Target, Spore-associated protein A from Actinoplanes (possibly one domain of it): MLKTRIGAAAVALAAGVTTIATGSAPAIAADVNPYSASAICGSGYSVIDKQVSEGEYYMYLLYNSSNGKNCAVTLKQANLGTKTLTDVYLIGQKNAGAAEDYGKFEYYAGPVYLYAPNECIQWGGFATVGGSTYYYNSPWEHCG

Starting design, an 89-residue minibinder: NDDDEGLTDVEIVTALFVRVRILIALYQAKGAKLDPELLKAFQEQGRKMEPKGSAEAILAMIEDMREKAGLPEEEFEEIKRKAEAVLAR

Backbone model:
């Protein structure tokens, strides 16, 4: 179709402009969150747990063995680019404290960090889709 | 973040629920012995997020934390004001 003035009948002409059409376009699956939890948490963090609610969120727990910190992120899976209420938190069971990031966000909540050596943590958060709240709250876990 | 952006009652109680859950965890870690029946009711409302039931569970929990854990008056009043606004609708 494209560019009728170019001889609309055959799209092959797009050869010169093909660079645009390409597959990289990610059509990319347009509803895919373009952020990664490891990039958000930063160098040295690797995913150690995740919770998925299809169409609503992917939540990740990460750990950095060099500094001993946990990191958590909620990636939205709907309404990307539109501000919706999103939350992520980490809580220590003993004395590590808590961290939370809550607000109307376009893509994700977080990162939040917690240094909690030798104690269990709880993590989770929520995302909103269509006026409904979809949440996760872990058991006390990762106690080491 | 209370009502200035037209938040629905569900959005308000969800935010309050997470905030109160964090406070519960911090106080229990410091040794507070909060009422187990209130904790159970609070957890059950967290699965539903029904606005009025959640607001009632939140109010009961912050009262217990004020009595047994020393929840500061300013924080108590802020959470109470928001939960009561949901109940009044």
């Amino acid at each position: 179709m494209l560019k009728t003035r170019i001889g609309a009948a055959a799209v092959a002409l797009a050869a010169g402009v093909t660079t645009i059409a390409t597959g990289s376009a990610p059509a990319i699956a347009a509803d895919v969150n373009p952020y990664s939890a490891s990039a958000i948490c930063g160098s040295g963090y690797s995913v150690i747990d995740k919770q998925v609610s299809e169409g609503e969120y992917y939540m990740y727990l990460l750990y950095n063995s060099s500094n001993g910190k946990n990191c958590a992120v909620t990636l939205k899976q709907a309404n990307l680019g539109t501000k919706t209420l999103t939350d992520v938190y980490l809580i220590g069971q003993k004395n590590a404290g808590a961290a939370e990031d809550y607000g109307k966000f376009e893509y994700y909540a977080g990162p939040v960090y917690l240094y909690a050596p030798n104690e269990c943590i709880q993590w989770g958060g929520f995302a909103t889709v269509g006026g409904s709240t979809y949440y996760y709250n872990s058991p006390w876990e990762h106690c080491g | 973040n209370d009502d200035d952006e037209g938040l629905t009652d569900v959005e308000i109680v969800t935010a309050l629920f997470v905030r109160v859950r964090i406070l519960i965890a911090l106080y229990q870690a410091k040794g507070a012995k909060l009422d187990p029946e209130l904790l159970k009711a609070f957890q059950e409302q967290g699965r539903k997020m029904e606005p009025k039931g959640s607001a009632e569970a939140i109010l009961a929990m912050i009262e217990d934390m004020r009595e047994k854990a020393g929840l500061p008056e300013e924080e108590f009043e802020e959470i109470k004001r928001k939960a009561e606004a949901v109940l009044a609708r």

The site lay mostly on the target's strands, where aromatic and aliphatic side chains such as Y89, I91, Y102, F126 and Y135 mixed with polar ones such as E100, Q122, T133 and N137. The starting design laid helix 1 across this surface, while the end of helix 2 and the following loop met Y135. Throughout, residues numbered 85 or higher belong to the target, and lower numbers to the binder.

Every structure and every effect on binding described here was predicted by computer, not measured. Each trial mutated the baseline, meaning the best design up to that point, and was compared with it.

## Trial 1: A29E and K48M

Together, A29E and K48M were expected to reduce affinity. Both positions had been peripheral, with A29 in helix 1 grazing the target's K94 and K48 in helix 2 grazing Y135. A glutamate near a lysine might look attractive, but the variant could not be placed reliably on the target, and such faint original contacts did not explain why. The starting design remained the baseline.

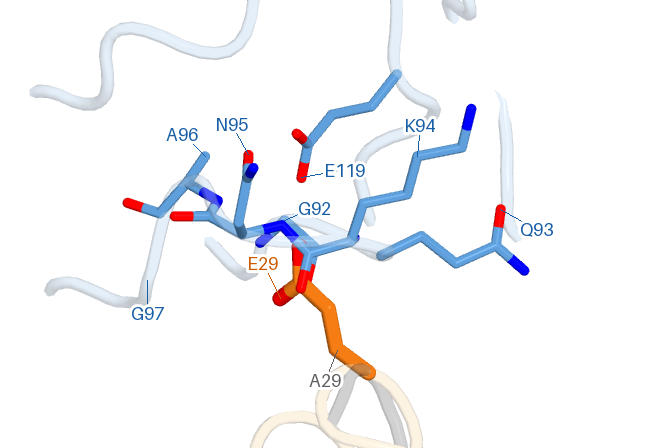
A29E overlaid on the earlier pose near Q93, K94 and N95, with the old side chain gray, the new one orange and the target's residues blue. Only one of the repeated predictions is pictured each time, with dashes for its possible hydrogen bonds; the text goes by what most predictions agree on, which may be fewer bonds.

## Trial 2: E11D and A29T

The pairing of E11D with A29T was also expected to reduce affinity. E11, early in helix 1, had rested against the target's L85, and A29 had only brushed K94. Aspartate has less reach than glutamate, and both new residues are poorer helix formers, either of which may have mattered. The variant's pose was uncertain, and neither mutation was kept.

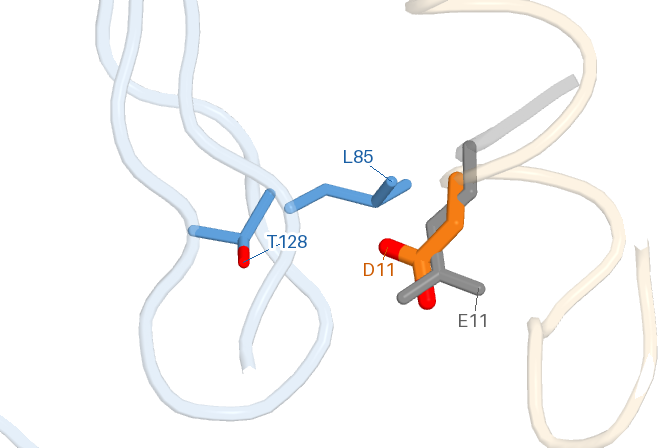
E11D beside the target's L85 and T128.

## Trial 3: T14F and R21S

T14F and R21S, both in helix 1, were expected to enhance affinity greatly. T14 had touched F126 and T133, whereas F14 lay against Y89, G125, F126, Y135 and N137. A large hydrophobic ring plausibly suited this patch, where aromatic side chains surround a glycine that leaves room. R21 had hydrogen-bonded to Q122 and N137 and leaned on the latter; the much smaller S21 kept only a bond to Q122.

The binder also shifted. V10 and E11 came against T133, with E11 forming a hydrogen bond to it, while the contacts of A15 with Y102, I22 with E100 and A25 with I91 disappeared. The new ring was a tempting explanation, but neither mutation was tested alone. Both entered the baseline.

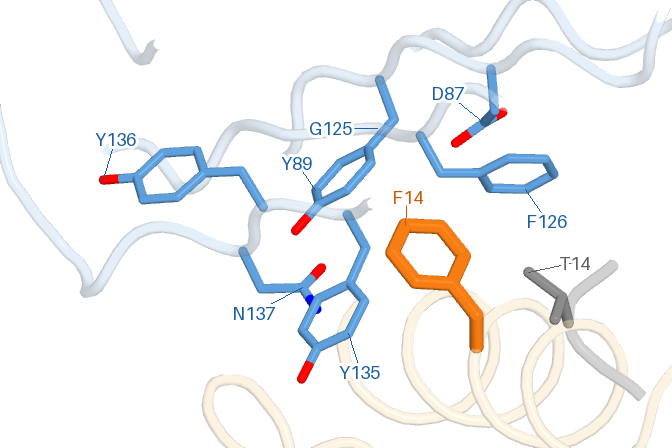
T14F among the target's Y89, G125, F126, Y135 and N137.

## Trial 4: A25L

On its own, A25L was expected to reduce affinity sharply. The methyl group of A25 in helix 1 had sat against the target's Q93, and with leucine there no dependable pose was found. The helix probably ran too close to the target here to admit a bulky side chain. Alanine was retained.

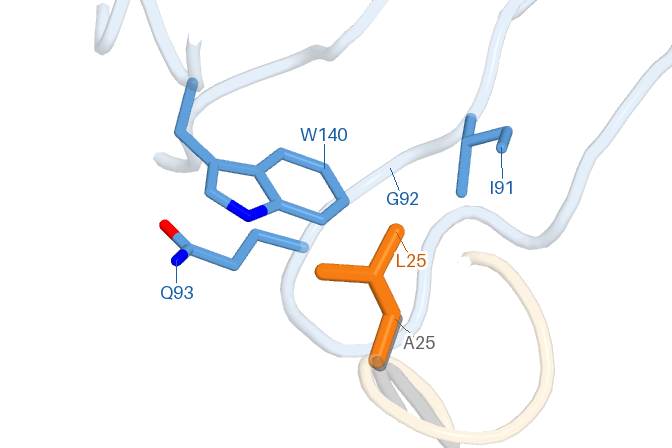
A25L overlaid on the earlier pose, with I91, G92, Q93 and W140.

## Trial 5: I22H

The single mutation I22H was expected to enhance affinity. I22 in helix 1 had contacted I91 and A98, and histidine kept both while adding G97. Its flat ring may have fitted better than a branched side chain over this low stretch of small target residues, where exposed backbone would also suit some polarity. H22 joined F14 and S21 in the baseline.

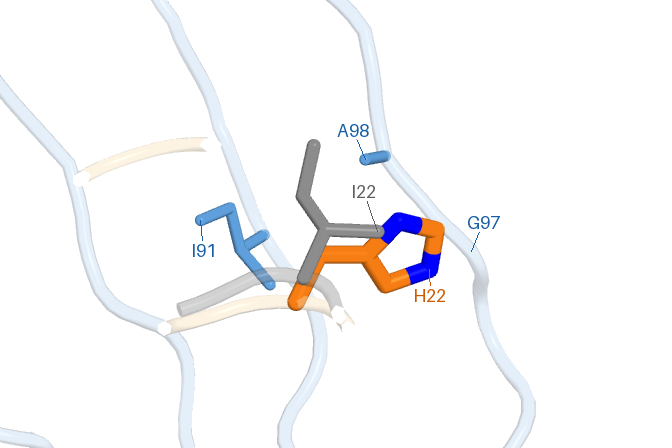
I22H beside the target's I91, G97 and A98.

## Trial 6: F14I and K48E

Combining F14I with K48E was expected to reduce affinity substantially. F14 had filled the aromatic patch around Y89, F126 and Y135, and K48 now hydrogen-bonded to Y135 through the backbone. Isoleucine is hydrophobic but lacks a broad, flat face, while glutamate reversed the charge at the end of helix 2. The variant had no trustworthy pose to separate these effects, and it was dropped.

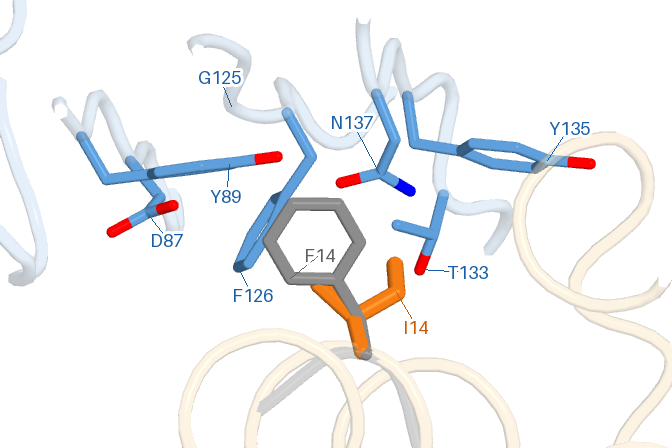
F14I overlaid on the earlier pose, with Y89, G125, F126 and Y135.

## Trial 7: L7Y and F14I

With L7Y as its partner, F14I was again expected to reduce affinity by a wide margin. L7, in the loop before helix 1, had only skimmed L85 and Y102. The variant's placement was unreliable, and the baseline stood. Two similar results sharing F14I suggested that position 14 needed more than hydrophobicity, although the partner mutations could have contributed.

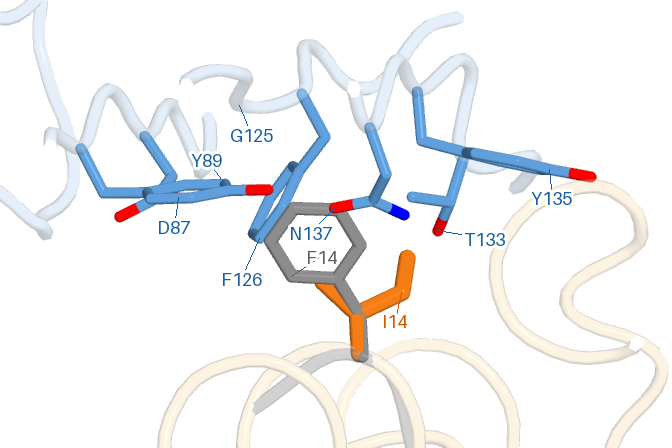
F14I superposed on the earlier pose among Y89, F126, T133 and N137.

## Trial 8: E11R and A25V

E11R with A25V was expected to reduce affinity markedly. E11 had lain against T133 and hydrogen-bonded to it, and A25 by now touched both Q93 and W140. Arginine replaced a hydrogen-bond acceptor with a longer, positively charged donor, and valine added branching where leucine had already fared poorly. Either could explain the lack of a well-defined pose, and neither was carried forward.

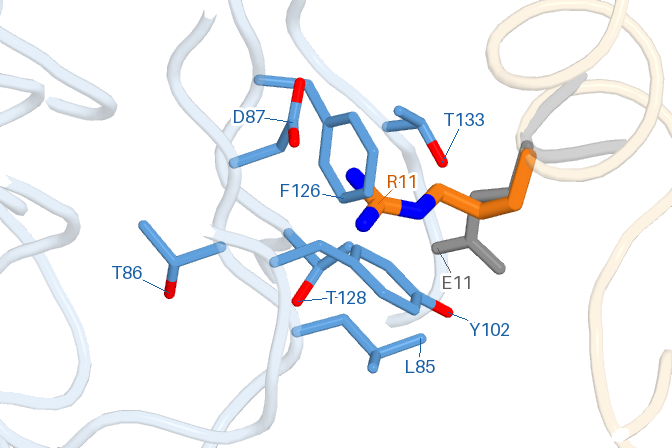
E11R overlaid on the earlier pose near L85, F126, T128 and T133.

## Trial 9: G46Y

G46Y alone was expected to reduce affinity greatly. G46 in helix 2 made a backbone hydrogen bond with the target's N137, and the tyrosine variant could not be positioned with confidence. Such a bond needs a close approach, which glycine permits and a large ring probably obstructed. The baseline kept its glycine.

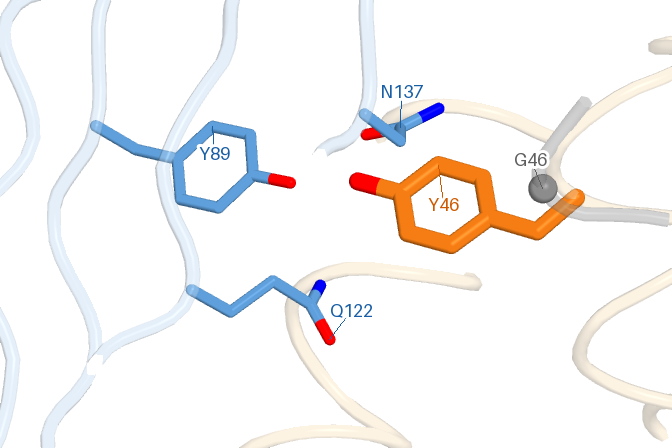
G46Y overlaid on the earlier pose beside Y89, Q122 and N137.

## Trial 10: E11Q and V18M

The helix 1 mutations E11Q and V18M were expected to reduce affinity considerably. E11 had supplied the hydrogen bond to T133, and V18 had sat against Y89. Glutamine can still hydrogen-bond but lacks the charge, and methionine may have been too long for a space that valine filled. With the pose in doubt, the cause stayed open, and both were discarded.

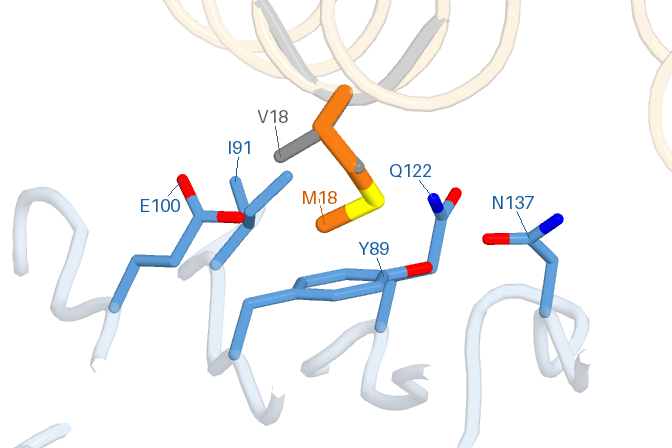
V18M overlaid on the earlier pose, with Y89, I91 and E100.

## Trial 11: L7D and P51I

L7D plus P51I was expected to reduce affinity steeply. D7 lost the light contacts that leucine had made with L85 and Y102, and position 51 in helix 3 had no consistent target contact before or after. Nearby, E11 lost both its packing and its hydrogen bond with T133. Adding charge to an already acidic loop, or removing a proline that shaped the start of helix 3, may have disturbed the fit indirectly. The baseline was unchanged.

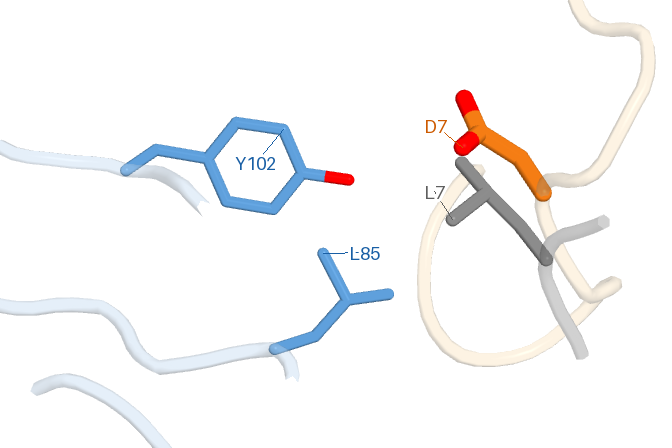
L7D beside the target's L85 and Y102.

## Trial 12: A25E and M49I

Introducing A25E and M49I was expected to reduce affinity strongly. A25 had been tucked against Q93 and W140, and M49, in the loop after helix 2, had rested on Y135. Glutamate was another enlargement at position 25, consistent with crowding there, while isoleucine lacked methionine's flexible reach. No convincing pose emerged, and the pair was set aside.

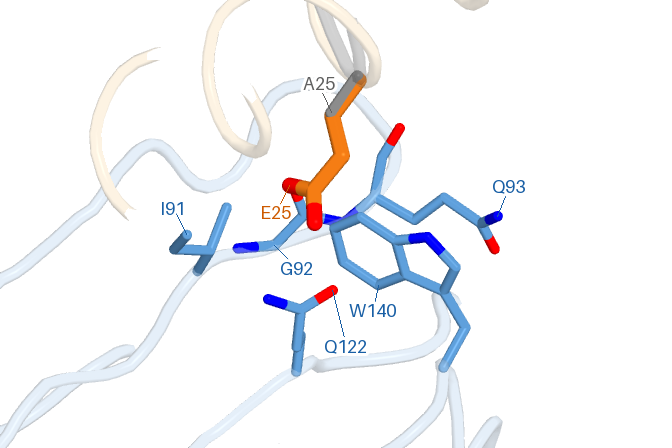
A25E overlaid on the earlier pose near I91, Q93 and W140.

## Trial 13: F17Y and V18L

Although chemically modest, F17Y and V18L were expected to reduce affinity greatly. These neighbors in helix 1 had contacted N137 and Y89, respectively. An added hydroxyl and an added carbon left the variant without a secure pose, hinting at little spare room under the middle of the helix. The responsible mutation could not be identified, and neither was kept.

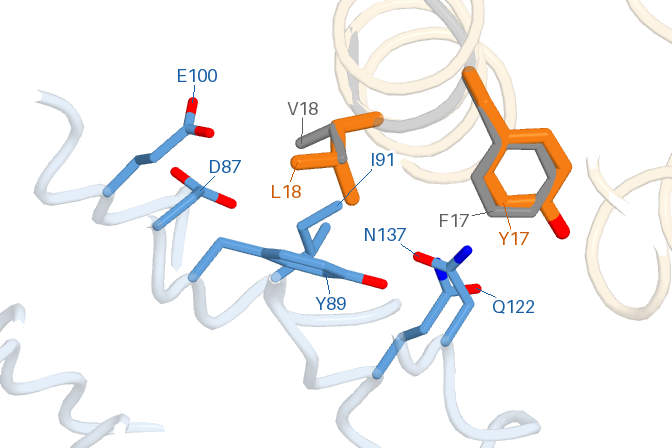
V18L and F17Y overlaid on the earlier pose, with Y89, I91, Q122 and N137.

## Trial 14: F14W and R47S

F14W together with R47S was expected to reduce affinity sharply. Tryptophan preserved aromatic character but may have been too wide for the patch that F14 occupied between Y89, F126 and Y135. R47 had bonded to Y135 through the backbone, which serine could do in principle, though it might have destabilized the end of helix 2. The pose was unresolved, and the baseline held.

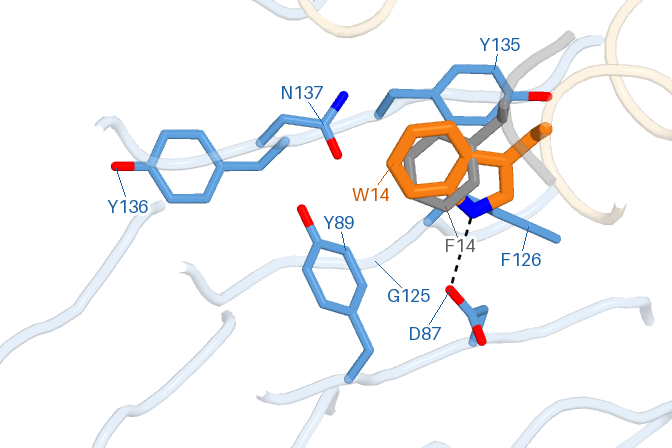
F14W among the target's Y89, G125, F126 and Y135.

## Trial 15: F14Y and K48G

F14Y and K48G were jointly expected to reduce affinity by a large amount. Tyrosine added a hydroxyl to a closely surrounded ring, where it may have lacked room or a partner. Glycine may have loosened the backbone through which K48 bonded to Y135. The variant had no reliable placement and was not adopted.

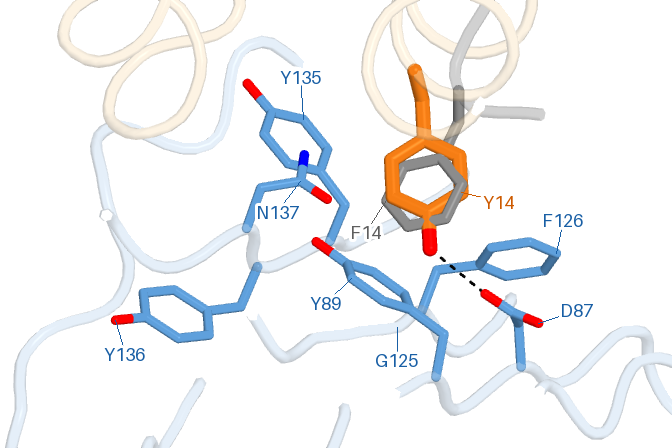
F14Y with the target's Y89, F126, Y135 and N137.

## Trial 16: V10I and A29I

The two isoleucine mutations, V10I and A29I, were expected to reduce affinity substantially. Toward opposite ends of helix 1, V10 had touched T133 and A29 had come to rest against K94. Extra hydrophobic bulk at either contact might have lifted the helix, but the pose was too uncertain to tell. Both original residues stayed.

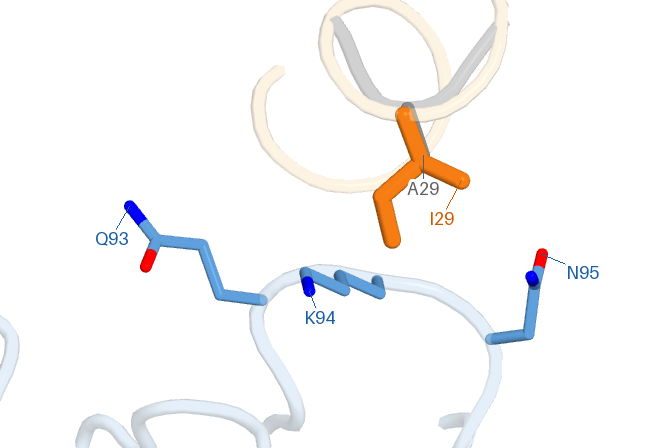
A29I overlaid on the earlier pose beside Q93, K94 and N95.

## Trial 17: H22N

By itself, H22N was expected to reduce affinity. Asparagine kept the contact with A98 and formed a hydrogen bond to its backbone, but gave up I91 and G97. The binder shifted: L7 met L85, V10 moved from T133 to Y135, F17 moved from N137 to I91, and S21 lost its bond to Q122. The new hydrogen bond apparently did not make up for the smaller covered surface and the rearrangement, so H22 remained.

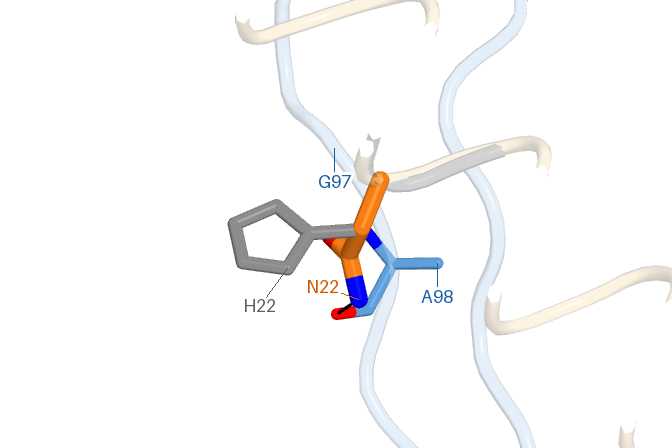
H22N beside G97 and A98, with the old binder laid onto the new pose.

## Trial 18: F14Y and Q43R

Paired with Q43R, F14Y was expected to reduce affinity greatly. Q43 in helix 2 had only brushed W140, whereas F14 was embedded in the aromatic patch. Again no dependable pose was found, and the variant was dropped. The recurrence cast suspicion on the tyrosine hydroxyl without isolating it.

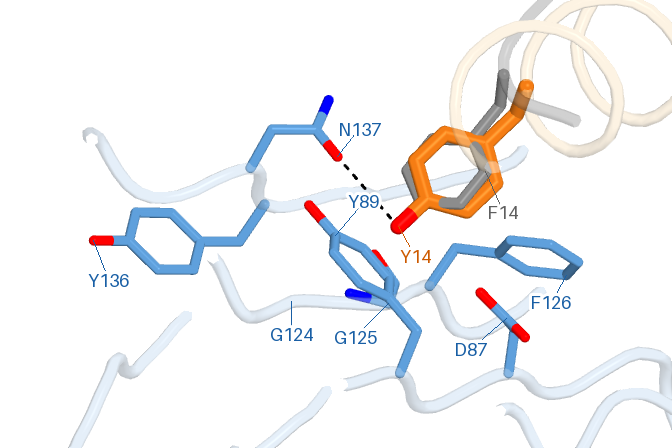
F14Y among the target's Y89, G124, G125, F126 and N137.

## Trial 19: A15R and G53A

A15R with G53A was expected to enhance affinity. A15 in helix 1 had no lasting target contact in the baseline, but arginine reached out to form a salt bridge with E100 and lie against Y102. That neighborhood suited a long, positively charged side chain. Position 53 in helix 3 had no regular contact either way, though alanine may have steadied the helix, so the gain could not be assigned to R15 alone.

Elsewhere, V10 added Y135, A25 touched A96, and H22 hydrogen-bonded to the A96 backbone, while A29 left K94. Both mutations were kept.

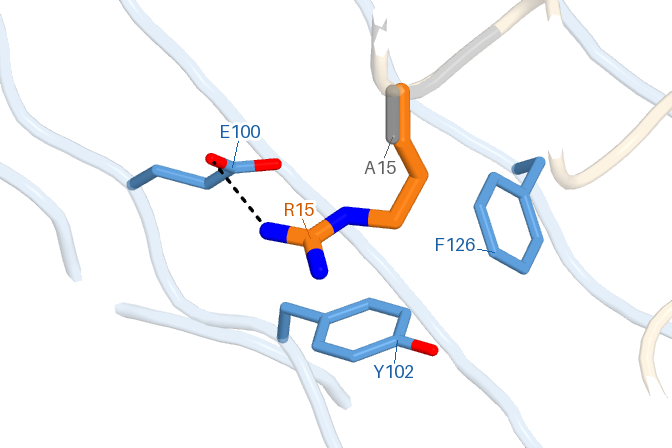
A15R beside the target's E100, Y102 and F126.

## The resulting design

The best design overall carried T14F, A15R, R21S, I22H and G53A. Its interface was predicted with confidence, and it was expected to have much higher affinity than the starting design.

Final sequence: NDDDEGLTDVEIVFRLFVRVSHLIALYQAKGAKLDPELLKAFQEQGRKMEPKASAEAILAMIEDMREKAGLPEEEFEEIKRKAEAVLAR

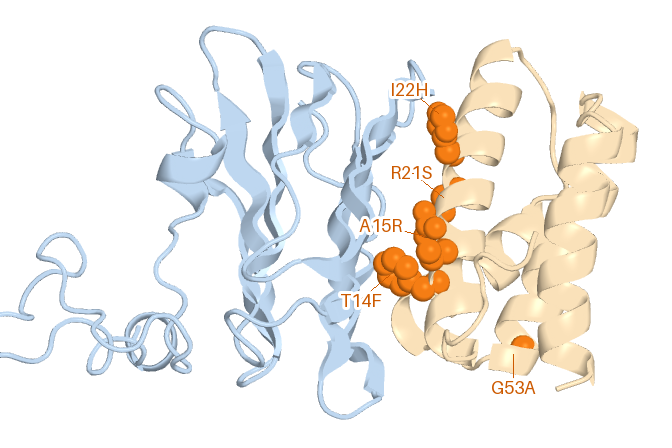
The whole final complex, with the target pale blue, the binder pale orange and the side chains that differ from the start as orange spheres.

## What the target favored

The predictions favored a closely fitted helix 1 with phenylalanine at position 14, seated among the target's Y89, G125, F126, Y135 and N137. Isoleucine, tryptophan and tyrosine all fared much worse there, though always alongside another mutation. Histidine at position 22, covering I91 and A98 and bonding to the A96 backbone, was preferred to isoleucine or asparagine in direct comparisons.

The favored polar contacts were E11 with T133, R15 with E100 and S21 with Q122, the last two introduced as parts of pairs. V10, F17 and V18 provided hydrophobic contact with T133, N137 and Y89, respectively, and no variant that enlarged them improved on its baseline. Positions 46 to 48 supplied backbone hydrogen bonds to N137 and Y135, with M49 resting on Y135.

The clearest thing to avoid was bulk where the binder ran close to the target, since the predictions favored alanine at position 25 and glycine at 46. Variants that altered E11 or positions 47 to 49 also fared worse, although those mutations were never isolated.